Designing a minibinder against a Streptomyces zinc finger domain-containing protein

Target sequence, possibly one domain of the protein: MLGSDDFKRVESHDCPMSTCAAPSGSPCRTGKNKVAIKYHTARFRLVPQLAKALSVPTPAVRKPGSAWTELPRPVSAGAEPVGHVRLG

Starting binder: SEVDKLVDEAWDVQDQAFMATDKQKKKVAKKLERVIKKFKKLKKRTKSKKDLKIIDEMIDELETYLFVLRNS

Modelled complex:
Amino acid sequence: MLGSDDFKRVESHDCPMSTCAAPSGSPCRTGKNKVAIKYHTARFRLVPQLAKALSVPTPAVRKPGSAWTELPRPVSAGAEPVGHVRLG
Amino acid sequence: SEVDKLVDEAWDVQDQAFMATDKQKKKVAKKLERVIKKFKKLKKRTKSKKDLKIIDEMIDELETYLFVLRNS
């Protein structure tokens, strides 16, 4: 129900809503490029712990209702670590 | 476009519903129902596959949210 840190789990996924398409690390957005006040259902249901959740509020730190800007993707969430790492 | 306008309306209504007080809850739930009905009607006259996908995504999102609103 209350998920003060659930938003971080949701943000680990790109939003699958065609009209939003927020990349990981960023909150969901509306069609007028405003930060959505809640994460979209299709996005947060990608998180197993939230598969049955009915809503995930956008936290105040993401400034819901304000102009949306893309935030940096989390580096540790599968980004390449150091320059020449060619593990395949 | 007509789909884009309705999407904008839907997000405005969902924002109202999310921030609604208990006094406003019944009114915003009715607004959500109207927007969902508008999407369902628009779907029947829409041929674009891109637009149909957007419409289906919006209906699912709004119906789920309306369910939450009525059961919270």
């Amino acid at each position: 129900m209350l998920g003060s840190d659930d938003f971080k789990r949701v943000e680990s996924h790109d939003c699958p809503m065609s009209t939003c398409a927020a990349p990981s690390g960023s909150p969901c957005r509306t069609g007028k490029n405003k930060v959505a006040i809640k994460y979209h259902t299709a996005r947060f249901r990608l998180v197993p712990q939230l598969a049955k959740a009915l809503s995930v509020p956008t936290p105040a730190v993401r400034k819901p209702g304000s102009a949306w800007t893309e935030l940096p993707r989390p580096v540790s969430a599968g980004a390449e670590p150091v320059g020449h790492v060619r593990l395949g | 476009s007509e789909v884009d306008k309705l999407v904008d309306e839907a997000w405005d209504v969902q924002d109202q519903a999310f921030m609604a007080t208990d006094k406003q809850k019944k009114k915003v739930a009715k607004k959500l129902e109207r927007v969902i009905k508008k999407f369902k009607k628009l779907k029947k006259r829409t041929k674009s596959k891109k637009d149909l996908k957007i419409i289906d995504e919006m209906i699912d999102e709004l119906e789920t949210y309306l369910f939450v609103l009525r059961n919270s």

All structures and effects described here are computed predictions, not experimental measurements.

1. The starting binder is the first template. In its first helix, W11 rests against target M17, T30 and H40, and D15 against target I37. If W11->V and D15->L are made together, does binding suffer? Result: Yes, predicted binding suffers greatly, and the template stays. The binder can no longer be placed reliably on the target. Losing the large ring is a plausible cause, but this step cannot separate the two substitutions.

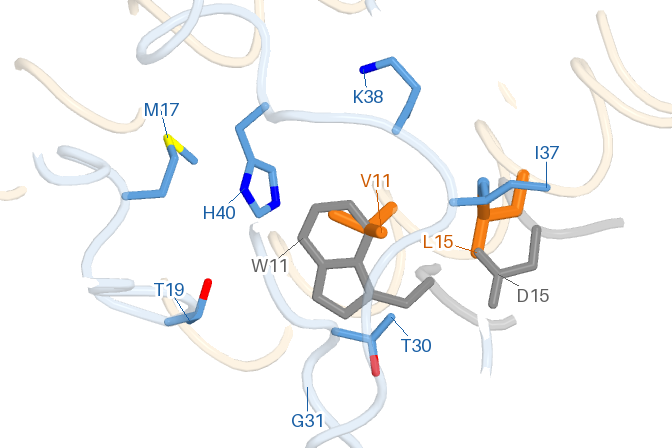
W11->V and D15->L, with old side chains gray, new ones orange, and target residues, including M17, T30, I37 and H40, blue. Dashes in these pictures mark polar contacts in a single prediction; a bond that most other predictions lack is treated as absent in the text.

2. Does W11->N alone, replacing the ring that meets target M17, T30 and H40, leave binding unchanged? Result: No, predicted binding goes down, so W11 is kept. Again no dependable complex emerges. Asparagine, like valine, is probably too small to cover this patch.

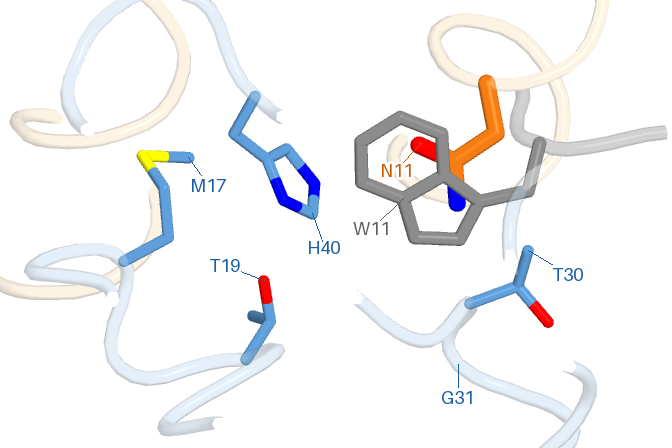
W11->N beside target M17, T30 and H40.

3. In the binder's third helix, E57 lies against target M17 and hydrogen-bonds to the backbone and side chain of target S18. Is the effect of E57->L on affinity positive, negative or null? Result: Negative, by prediction, and E57 stays. The bound arrangement becomes uncertain, perhaps because leucine's side chain cannot accept those hydrogen bonds.

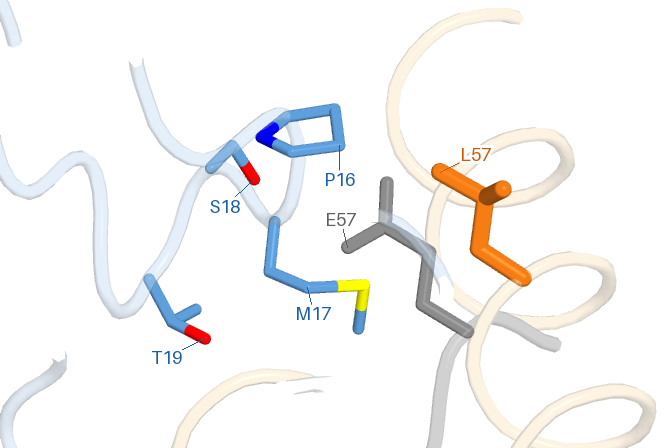
E57->L beside target P16, M17, S18 and T19.

4. Binder Q14, in the first helix, only grazes target I37 and K38. Does Q14->D make the association less stable? Result: No, the modelled association becomes more stable, and this design becomes the template. D14 forms a salt bridge with target K38, so the gain likely comes from turning a marginal contact into a charge pair.

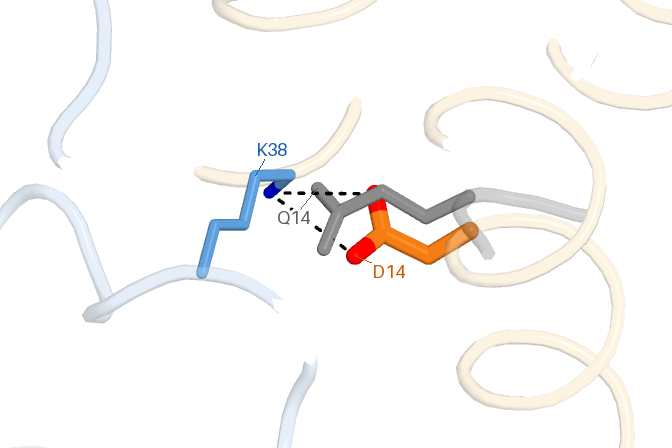
Q14->D beside target K38.

5. Binder V68, late in the third helix, leans on target L54. Should V68->K go into an affinity-maturation round? Result: Yes, it greatly boosts predicted binding and joins the template. K68 lies along target A53 and L54 and hydrogen-bonds to the backbone of A51 and A53. Lysine probably suits this spot because its carbon stem preserves packing while its amine reaches backbone carbonyls. Elsewhere, binder F18 gains contact with target S55, and binder T64 with target T41. Binder E61 trades its salt bridge with target K38 for a hydrogen bond to the backbone of target A42.

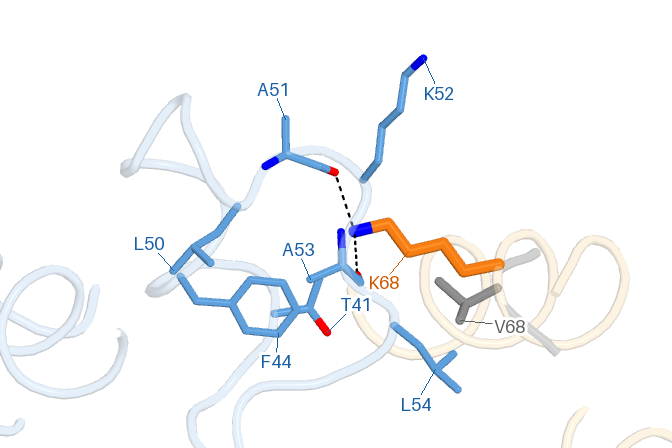
V68->K near target A51, A53 and L54, with the old binder overlaid on the new pose.

6. Binder E57 now touches target M17 and S18, still hydrogen-bonding to the serine. If E57->Y is made, does binding suffer? Result: Yes, severely in the prediction, and the template is retained. No trustworthy binding position is found. A bulky phenol seems unable to reproduce the carboxylate's hold on this loop.

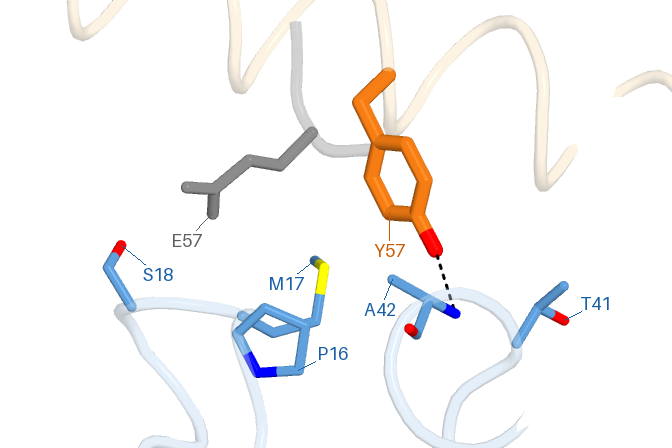
E57->Y near target M17, S18, T41 and A42.

7. In the template, binder Y65 on the third helix sits against target L54. Does Y65->Q leave binding unchanged? Result: No, computed binding drops sharply, so Y65 remains. Q65 leaves target L54 and merely brushes target K38. Binder F18 loses target S55, and binder E57 loses part of its hold on target S18. Gains elsewhere, including binder E61's restored salt bridge, apparently cannot offset these losses.

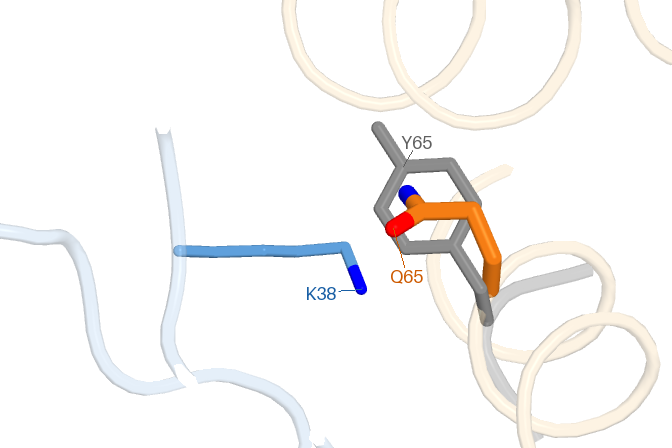
Y65->Q near target K38, with the old binder overlaid on the new pose.

8. Binder I54, in the third helix, presses against target T19. Is the effect of I54->D positive, negative or null? Result: Strongly negative for predicted affinity, and the substitution is dropped. D54 still touches target T19 and even adds a hydrogen bond to target S18, though binder T64 loses target T41. Stripping water from a charged group may cost more than the new bond returns.

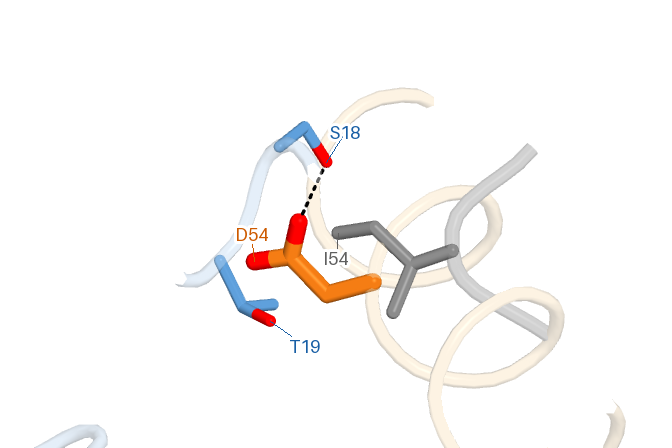
I54->D beside target S18 and T19.

9. In the binder's first helix, D4 has no lasting contact with the target, while D15 touches target I37. Do D4->P and D15->N together make the association less stable? Result: No, it is predicted to become more stable, and both enter the template. P4 also lacks a lasting contact, and N15 still touches target I37. The contacts do not explain the gain, and neither substitution can be credited alone.

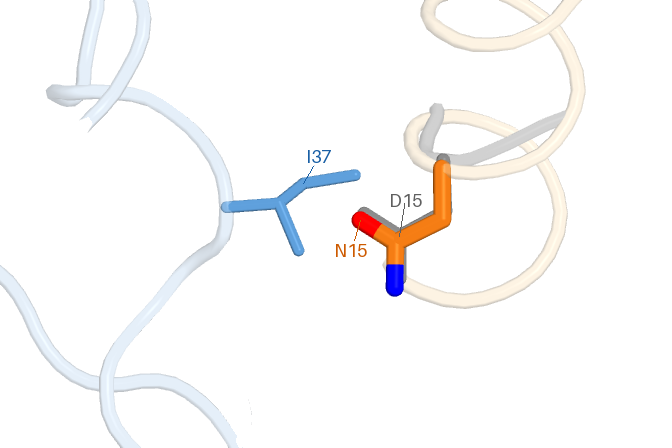
D15->N beside target I37.

10. Binder D14 holds a salt bridge with target K38. Should D14->Y go into affinity maturation? Result: No, it is expected to undermine binding badly, so D14 stays. Y14 lies against target K38 and hydrogen-bonds to it, but these neutral contacts appear to be a poor replacement for an opposite charge.

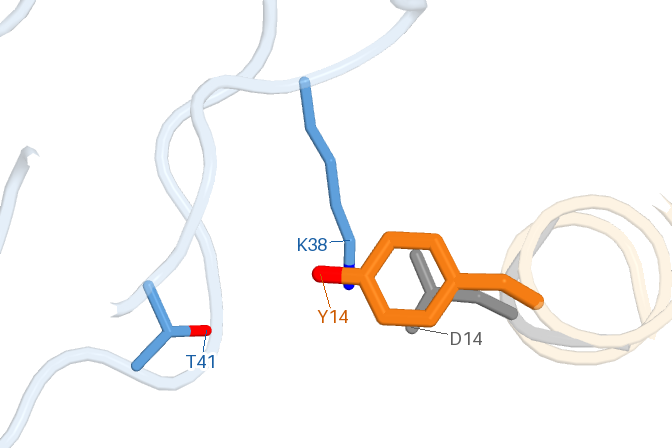
D14->Y beside target K38 and T41.

11. Binder Y65 and K68 both touch target L54, and K68 also bonds to the target backbone at A51 and A53. If Y65->R and K68->V are made, does binding suffer? Result: Yes, modelled binding suffers heavily, and neither is kept. V68 touches target L54 without the backbone bonds, while R65 brings a positive charge up against target K38. Either change could contribute.

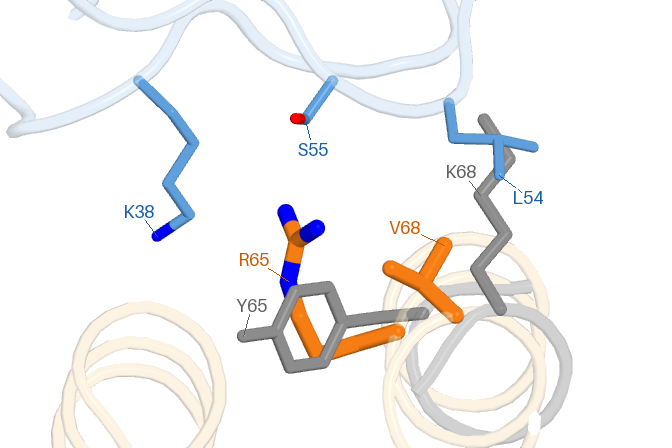
Y65->R and K68->V near target K38, L54 and S55, with the old binder overlaid on the new pose.

12. Binder E57 keeps its contacts with target M17 and S18 in the template carrying P4 and N15. Does E57->Y leave binding unchanged in this background? Result: No, predicted binding again falls steeply, and E57 is retained. As in step 6, the complex is poorly defined, supporting the idea that glutamate's hydrogen bonds anchor the binder.

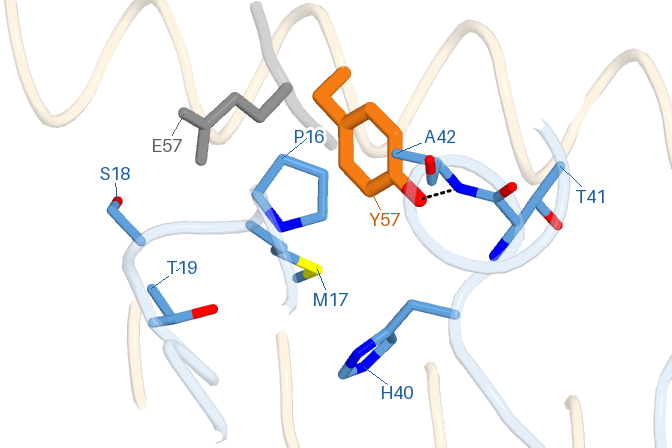
E57->Y near target M17, S18, H40 and T41.

13. Is the effect of Y65->R alone, replacing the ring that meets target L54, positive, negative or null? Result: Strongly negative in the computation, so the template stands. R65 hydrogen-bonds to the backbone of target L54 but also lies against target K38, and binder K68 loses its bond to target A51. This substitution is thus harmful even without K68->V, probably through charge repulsion and lost ring packing.

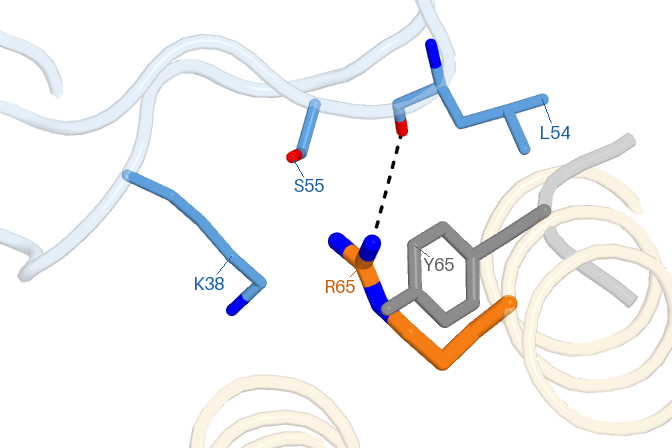
Y65->R beside target K38, L54 and S55.

14. With binder Y65 still resting on target L54, does Y65->Q make the current template's association less stable? Result: Yes, it is predicted to be far less stable, and Y65 stays. Q65 again only skims target K38, and binder F18, E57 and E61 lose contacts, although others form. Since glutamine is neutral, repulsion cannot explain every loss here. The shared factor may be the missing ring against target L54.

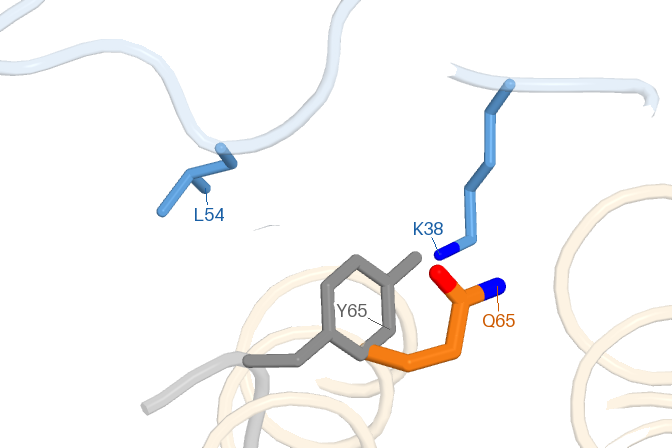
Y65->Q beside target K38 and L54.

15. In the third helix, binder T64 touches target T41, while binder K68 engages target A51, A53 and L54. Should T64->N and K68->W go into affinity maturation? Result: No, together they greatly weaken predicted binding and are left out. N64 still touches target T41. W68 meets target L54 without the backbone bonds, and binder Y65 shifts from target L54 to K38. Losing lysine's bonds is a likely cause, though the substitutions are not isolated.

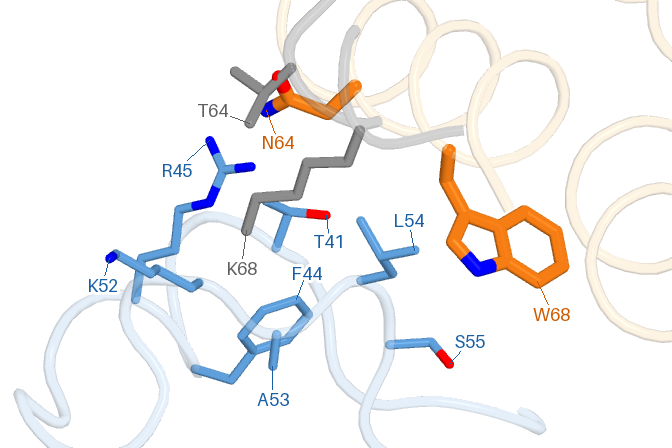
T64->N and K68->W near target T41, R45, A53 and L54.

16. Binder D14 pairs with target K38, and binder Y65 contacts target L54. If D14->R and Y65->F are made, does binding suffer? Result: Yes, predicted binding suffers greatly, and the template is unchanged. No reliable complex is obtained. Reversing the charge facing target K38 is the natural suspect, but phenylalanine's own effect remains unknown.

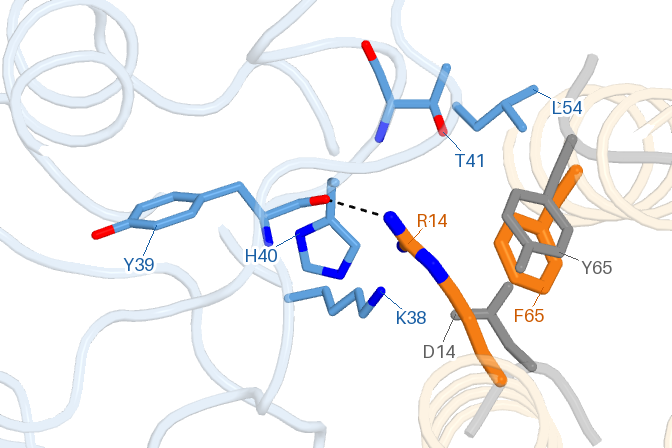
D14->R and Y65->F near target K38, H40 and L54.

The best design is the template from step 9, carrying D4->P, Q14->D, D15->N and V68->K. It is predicted to bind far better than the starting binder.

Final sequence: SEVPKLVDEAWDVDNQAFMATDKQKKKVAKKLERVIKKFKKLKKRTKSKKDLKIIDEMIDELETYLFKLRNS

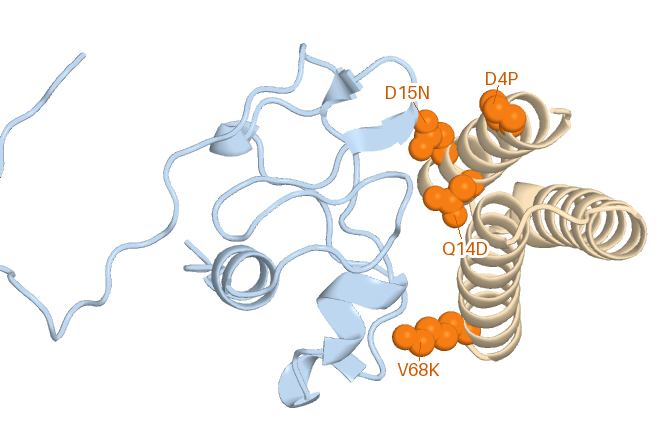
The final complex, with the target pale blue, the binder pale orange, and side chains that differ from the start as orange spheres.

What does this target want from a binder? On the binder's first helix, the predictions favor a large aromatic at position 11 against target M17 and H40, and an acid at 14 facing target K38. P4 and N15 are favored as a pair, for unclear reasons. On the third helix, they favor a hydrophobic side chain at 54 against target T19, glutamate at 57 for target S18, tyrosine at 65 against target L54, and lysine at 68 to reach the target backbone at A51 and A53.

Other contacts in the final model go untested by substitution: binder F18 and M19 around target I37, binder D60 paired with target R45, binder E61 bonded to target T41 and A42, and binder L69 against target L54.

The predictions argue against shrinking binder W11, placing an acid at 54, swapping E57 for leucine or tyrosine, giving up the ring at 65 or the amine at 68, and bringing positive charge near target K38. They also suggest that an added hydrogen bond need not repay the loss of a salt bridge or a hydrophobic contact.